# Minibinder mutations against a putative NAD(P)H nitroreductase

The target is a putative NAD(P)H nitroreductase from Bacillales. Its site is a largely polar surface of helices and loops, met by two helices of a 92-residue minibinder.

Target sequence: MTLSEVIKNRRSIQLYEDKPVPLDELKELLETAIWVPNHKMTEPWRFIFIQGDSRKHLAEINRKLNEKGTTLEEKKKHGEIAYQKIMDVPLFLMVVMNENPNMKLREEDYAATSCVVQNFSLLAWEKGIGMIWKTNQLTTNIEVRDTYGVKPGEKIAAMLQIGYPAKVPKERPRKQAKTLISEFH

Starting binder: MSKIYKRVSNEAEAELEWIIEEGKKGKAKEFDFLIGKIYDLAKQAYISHEDRFSDEEWAEFRKMMRKYMKELLKLLKEKRKEEAENGEDDDD

Computed backbone of the complex, before any changes:
């Protein structure tokens, strides 16, 4: 596939095959993915993979957060669904970044980190591996941070769910870029 | 105090200590972010643990949060005074 084809064909994947993901290969892709524009070369990112039995801690936190309803049976049912949603994901990658209290530097660091995430998703897609970028209540949860070693002053910029696609969703249309262009001469 | 409370409060205090250290290093204009972090930390603890902490545990948690907010606001006053005396350029 050409680069343009990879960019256009990539989809966010939420449903995965029950098959192991090649972690060592993904680590190699990160070596390429970090080649991004980065003002002052702050390199604010680091990476935490969660796989296998270590996902049980994340699943249990997600269960507790979702034990909601009017009866004990509803609470247990919703918690169990939430637990299994985590256990159905073959691999997680937390992309963690330092947060600079200076707003300009912080925005630039987040932009650079987002470029790393996008590079990684394209590289993985080219190898038939899909993912989805989550920014949910798990990414700000104190127990998640403690459990997986997120340090003071760090932000979970992305919780990536990673696996071989069980279902590839249809593309969604884009406005043509030419309708969004202004030129000054 | 419960095991879960001690774990959560210790992790929260580590973040609060980082906030104070950044306040010591930083300039007054950065304090909106640091103040916001304290509020966000309190919000996340409430969302995650509302039904898991006793009233006594919540009172202790709020006392800790207020202590650190007071310290941070004292630093902010000091930073504003220093910057006014030195003509601090806020463009970097």
């Amino acid at each position: 596939m050409t680069l343009s084809e990879v960019i256009k064909n990539r989809r966010s994947i939420q449903l995965y095959e029950d098959k192991p993901v090649p972690l060592d290969e993904l680590k190699e892709l990160l070596e390429t993915a970090i080649w991004v524009p980065n003002h002052k070369m702050t390199e604010p990112w680091r990476f935490i993979f969660i796989q296998g039995d270590s996902r049980k801690h994340l699943a249990e936190i997600n269960r507790k957060l979702n034990e909601k309803g009017t009866t004990l049976e509803e609470k247990k049912k919703h918690g169990e669904i939430a637990y299994q949603k985590i256990m159905d994901v073959p691999l997680f990658l937390m992309v963690v970044m330092n947060e600079n209290p200076n707003m300009k530097l912080r925005e630039e660091d987040y932009a650079a980190t987002s470029c790393v995430v996008q590079n990684f998703s394209l590289l993985a897609w080219e190898k038939g591996i899909g993912m989805i970028w989550k920014t949910n209540q798990l990414t700000t949860n104190i127990e998640v941070r403690d459990t997986y070693g997120v340090k003071p002053g760090e932000k979970i910029a992305a919780m990536l769910q990673i696996g071989y696609p069980a279902k590839v969703p249809k593309e969604r249309p884009r406005k043509q870029a030419k309708t969004l262009i202004s030129e000054f001469h | 105090m419960s095991k879960i409370y001690k774990r959560v409060s210790n992790e929260a205090e580590a973040e609060l200590e980082w906030i104070i250290e950044e306040g010591k290093k930083g300039k007054a204009k950065e304090f909106d972010f640091l103040i916001g972090k304290i509020y966000d930390l309190a919000k996340q603890a409430y969302i995650s643990h509302e039904d898991r902490f006793s009233d006594e545990e919540w009172a202790e948690f709020r006392k800790m949060m207020r202590k650190y907010m007071k310290e941070l606001l004292k630093l902010l006053k000091e930073k504003r005074k220093e910057e006014a005396e030195n003509g601090e350029d806020d463009d970097d």

Binder helix 1 follows the target from I142 and E143 to P152 and G153. Helix 2 spans from the target's P101 loop to T140, E143 and K64. All structures and binding effects here are computed, not measured. Each design is compared with the parent sequence, the best one up to that point.

## H49Y

The thing to know about H49Y is that it greatly strengthens the predicted interaction. On helix 2, histidine rests against target E143. Tyrosine keeps that contact and adds a hydrogen bond to it, which plausibly explains the gain. H49Y is carried forward.

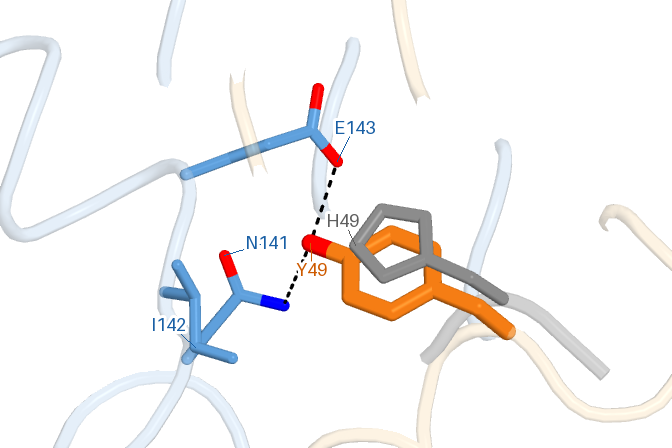
H49Y beside target N141, I142 and E143, with the old side chain gray, the new one orange and target residues blue. Dashes in these pictures mark polar contacts in a single prediction; the text follows the consensus of the predictions, so the two can differ.

## F33H

Checked in silico, F33H looks like a major downgrade. The helix 2 phenylalanine lies against target E99, P101 and R106, whereas the histidine variant cannot be placed reliably. A smaller, more polar ring probably covers this patch poorly.

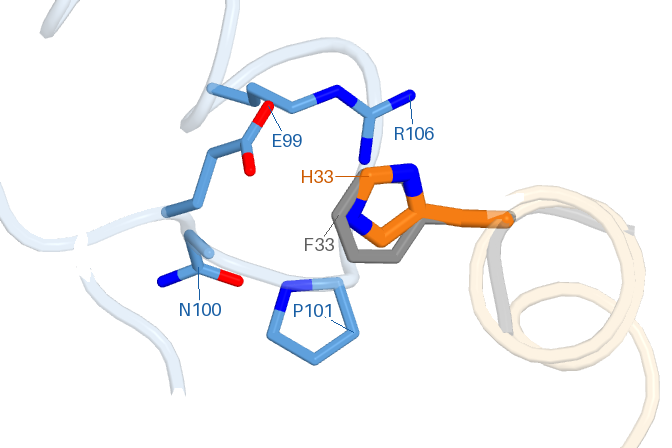
F33H with target E99, P101 and R106.

## R52K

The predicted effect of R52K on binding, judged against the parent sequence, is a reduction. Arginine on helix 2 touches target K64 and forms a salt bridge with E143. Lysine pairs with target E67 instead, suggesting that where the charge reaches matters.

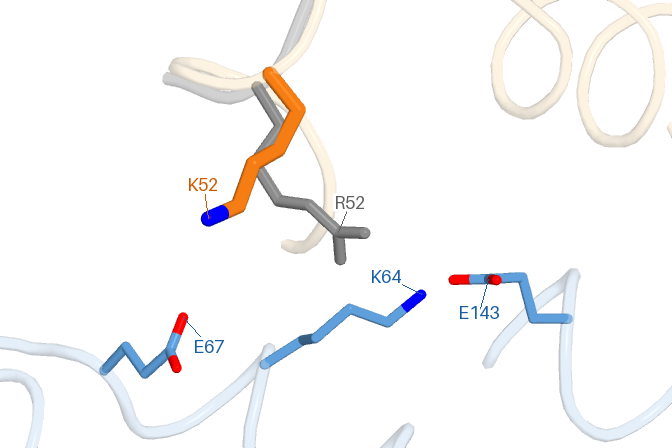
R52K with target K64, E67 and E143.

## R52N

Given R52N, the design is expected to fall short of the parent sequence. Short, neutral asparagine finds no lasting partner, giving up both target K64 and the E143 salt bridge.

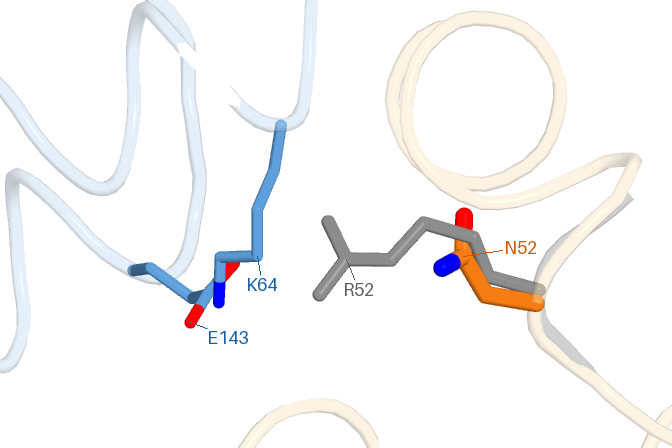
R52N with target K64 and E143.

## F33Q, L41I and Y49E

With F33Q, L41I and Y49E together, predicted binding strength shrinks sharply. In the parent sequence, these helix 2 positions meet the target's P101 patch, I142 and E143, respectively. The variant has no dependable bound structure. Losing two rings and putting an acid near E143 could both hurt, but the effects cannot be separated.

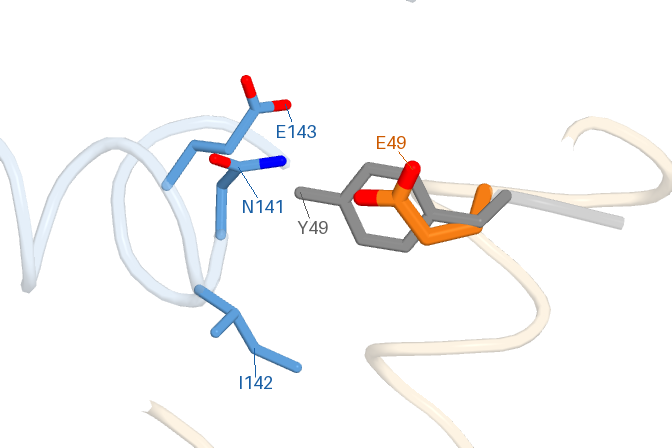
Y49E, overlaid on the parent's pose, with target N141, I142 and E143.

## I4R

The main point about I4R is that it greatly weakens the modelled interaction. Isoleucine on helix 1 leans against target E143, while arginine brings positive charge near target K64. Binder R52 also switches its salt bridge from target E143 to E67, so repulsion and rearrangement may both contribute.

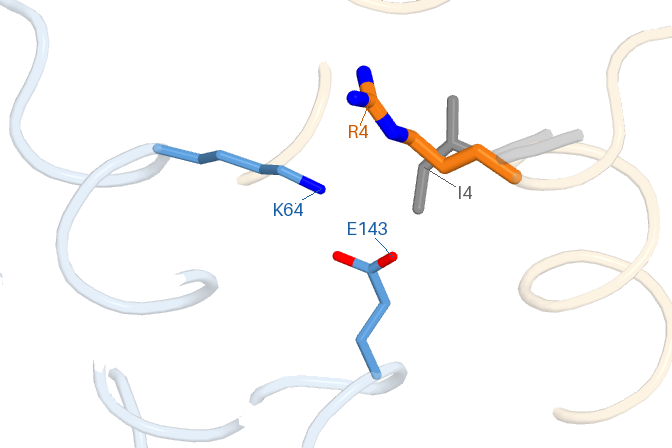
I4R with target K64 and E143.

## E15P

In silico, E15P looks like a severe downgrade. The helix 1 glutamate forms a salt bridge with target R145 and a hydrogen bond to the G153 backbone. With proline, no convincing complex emerges. It cannot supply those bonds and probably distorts the helix.

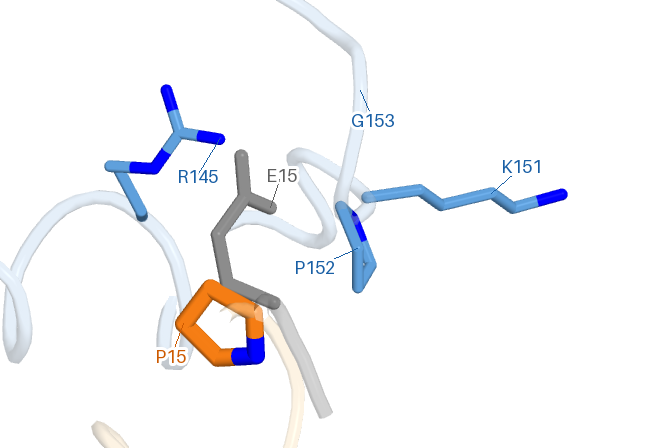
E15P with target R145, P152 and G153.

## I4H, F33L and R52D

The computed effect of I4H, F33L and R52D is a large reduction in binding. They alter two residues that meet target E143 and one that covers P101, leaving the binder's placement uncertain. Aspartate might repel E143, though no single mutation can be blamed.

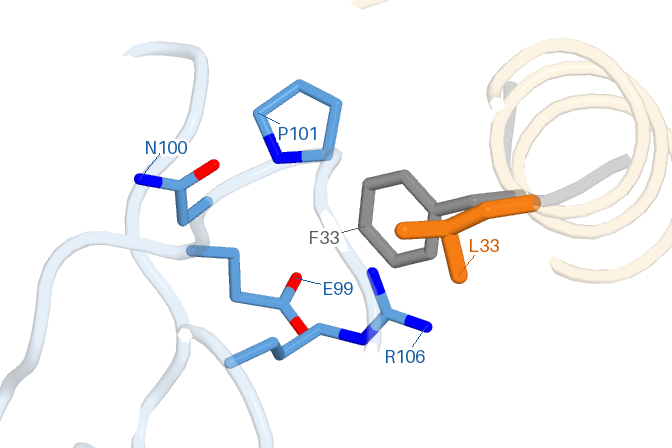
F33L, overlaid on the parent's pose, with target E99, P101 and R106.

## E22L

With E22L, the design is expected to bind less well than the parent sequence. Both side chains reach target P101 from helix 1, so the contacts do not explain the loss.

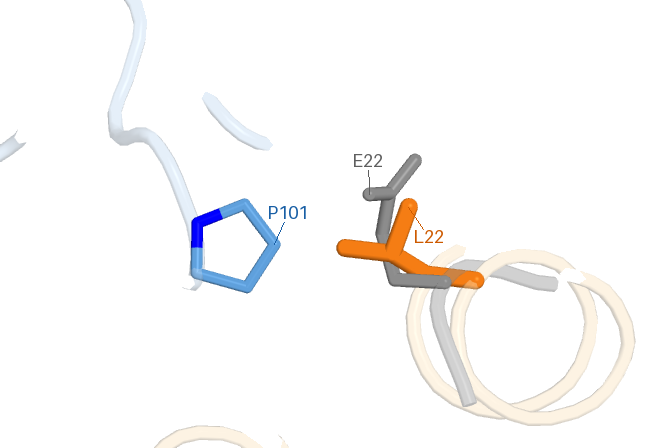
E22L with target P101.

## E30A

For the E30A design, predicted binding strength drops steeply. Glutamate on helix 2 sits against target P101 and N102, while alanine only grazes P101. A methyl group may offer this loop too little contact.

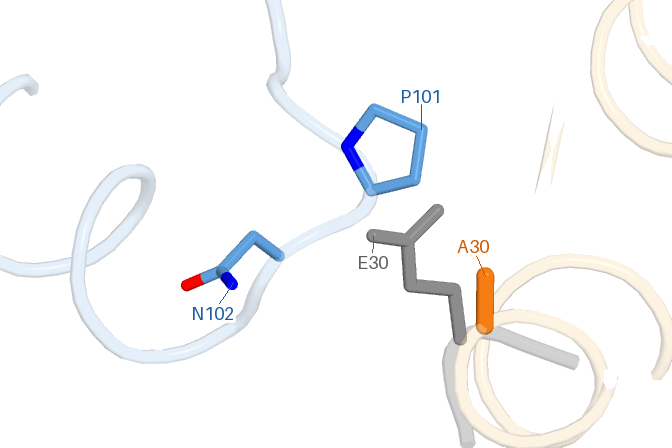
E30A with target P101 and N102.

## E11V, W18L and F33E

The thing to know about E11V, W18L and F33E is that together they greatly weaken predicted binding. In the parent sequence, E11 meets target I142 and D146, W18 covers P152 and G153, and F33 covers the P101 patch. The variant cannot be positioned with confidence. Stripping aromatic rings from both prolines is a plausible cause, though not isolated here.

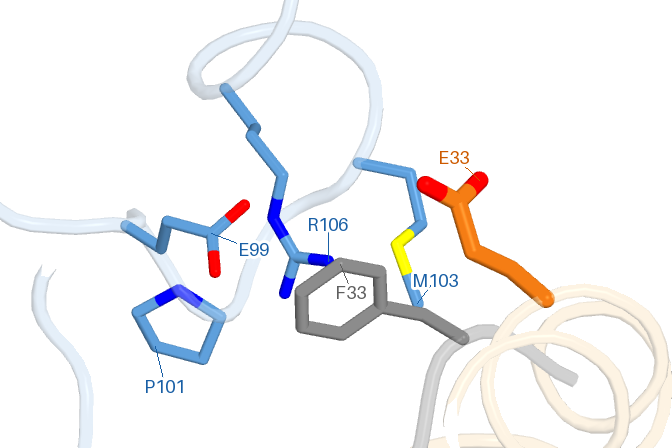
F33E with target E99, P101 and R106.

## E11Y

Checked computationally, E11Y looks like an upgrade. Glutamate on helix 1 touches target I142 and D146, placing two negative charges close together. Tyrosine keeps both contacts, lies against target R145, and hydrogen bonds to R145 and the V150 backbone. Relieved repulsion and the new bonds probably both help. E11Y joins H49Y in the parent sequence.

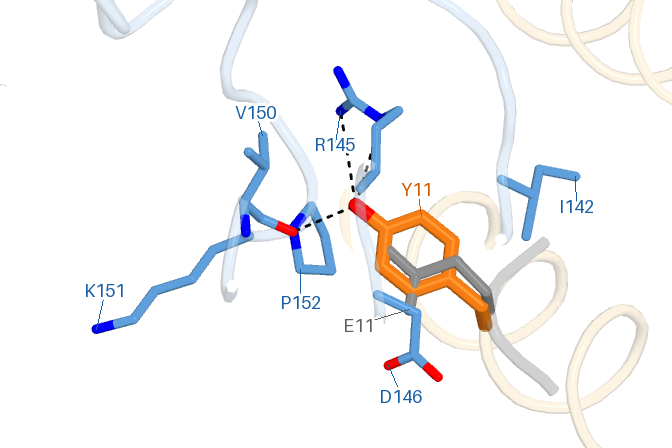
E11Y with target I142, R145, D146 and V150.

## Y49R

Against the parent sequence, the predicted effect of Y49R is reduced binding. Tyrosine rests on target E143 and here bonds to both its side chain and backbone. Arginine holds no stable contact despite its complementary charge, and binder S48 loses its hydrogen bond to target N141. Fit seems to matter more than charge here.

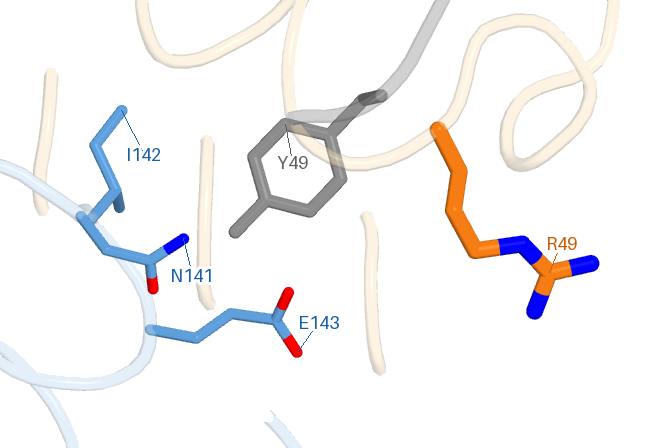
Y49R with target N141, I142 and E143.

## E30Y

Given E30Y, the design is expected to roughly equal the parent sequence. Tyrosine preserves the contacts with target P101 and N102, although binder L34 loses touch with P101. Negative charge appears unnecessary at this position. The parent sequence keeps E30.

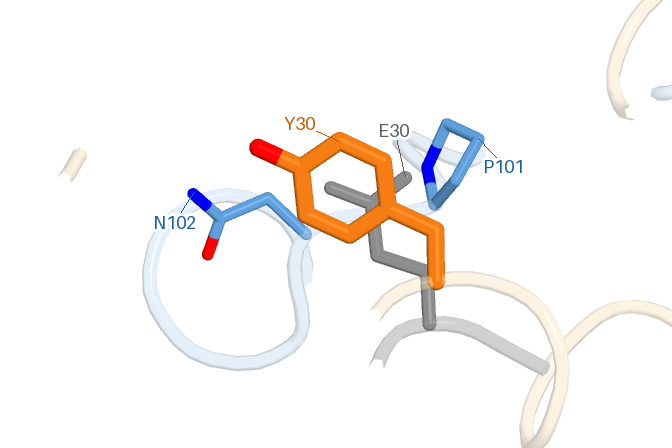
E30Y with target P101 and N102.

## Y11G, S48V and R52K

For the design with Y11G, S48V and R52K, computed binding strength shrinks. Glycine loses the tyrosine's hydrogen bonds and only brushes target I142. Valine trades a hydrogen bond to target N141 for contact with L65, and lysine gives up the E143 salt bridge, which binder R7 takes over. R52K is unfavorable alone, but its share here is unknown.

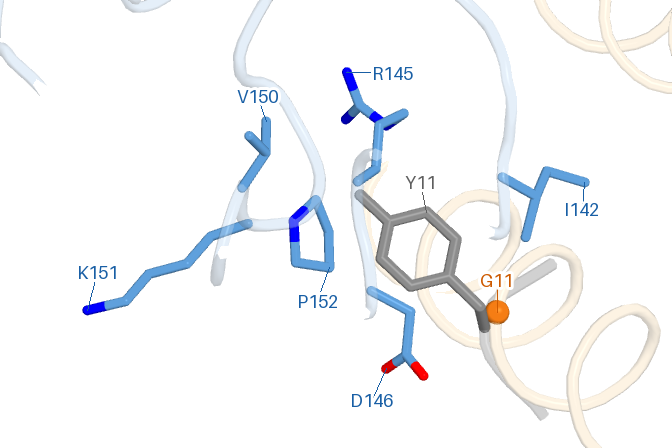
Y11G with target I142, R145, D146 and V150.

## E15Y, E22A and Q44E

The main point about E15Y, E22A and Q44E is that together they strengthen the predicted interaction. Y15 keeps the contact with target P152 and the bond to the G153 backbone, and now also lies against G153. A22 retains little contact with target P101.

On helix 2, Q44 engages only target T140. E44 keeps that partner and adds contacts and hydrogen bonds with N141 and the I142 backbone. Binder S48 and Y49 also gain bonds to target Q137 and N141, respectively. This richer network may explain the gain, but none of the mutations is tested alone. All three are carried forward.

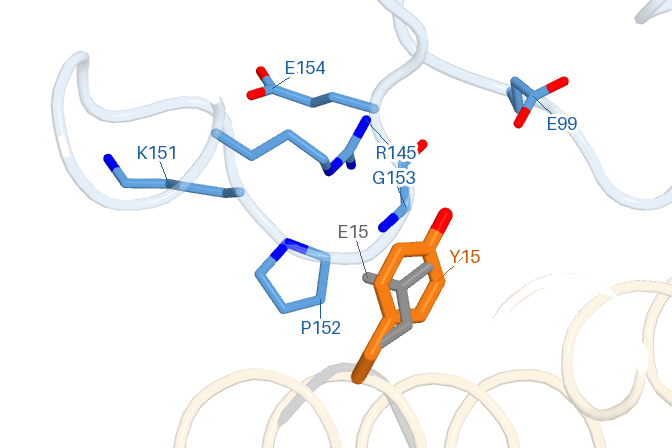
E15Y with target R145, P152 and G153.

## E30S

In silico, E30S looks like a wash. Serine stays against target P101 but loses N102, and binder Y49 loses its bond to the target E143 backbone. Set beside alanine and tyrosine, this suggests that position 30 needs P101 contact more than N102 contact. E30S is not carried forward.

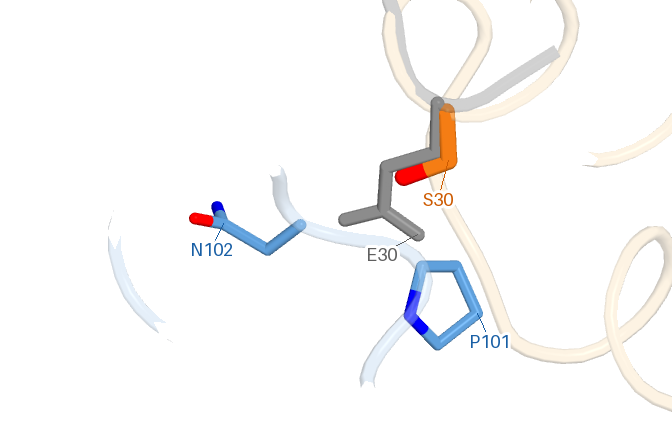
E30S with target P101 and N102.

## E11Y, E15Y, E22A, Q44E and H49Y combined

The best design overall carries these five mutations. It has a confidently modelled interface and is predicted to bind far better than the start.

Final sequence: MSKIYKRVSNYAEAYLEWIIEAGKKGKAKEFDFLIGKIYDLAKEAYISYEDRFSDEEWAEFRKMMRKYMKELLKLLKEKRKEEAENGEDDDD

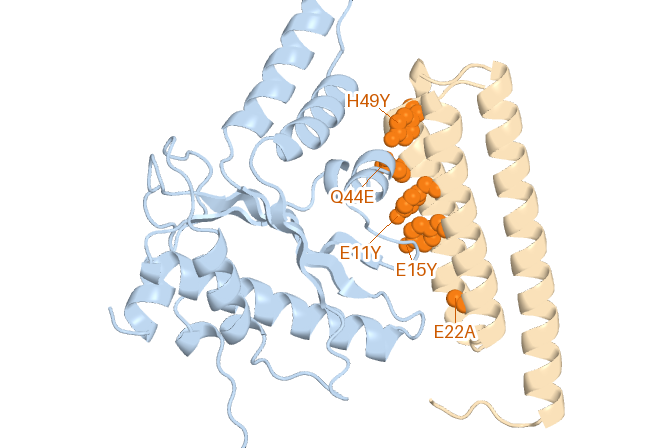
The final complex, with the target pale blue, the binder pale orange and side chains that differ from the start as orange spheres.

## What the target wants from a binder

The predictions favor tyrosine at binder positions 49 and 11, where it combines surface contact with hydrogen bonding, to target E143 in the first case and to R145 and the V150 backbone in the second. Around target E143, they also favor nonpolar I4 and the long, positive reach of R52.

At the target's P101 loop, they favor binder F33 and a residue at position 30 that stays against the proline, as glutamate, tyrosine and serine do. Binder Y15 and W18 cover target P152 and G153, while E44 bonds along T140 to I142. Support for those three, and for A22, comes only from combined mutations.

The predictions argue against proline at position 15, arginine at 4 or 49, histidine at 33, leucine at 22, alanine at 30, and replacements at 52 that give up the salt bridge to target E143.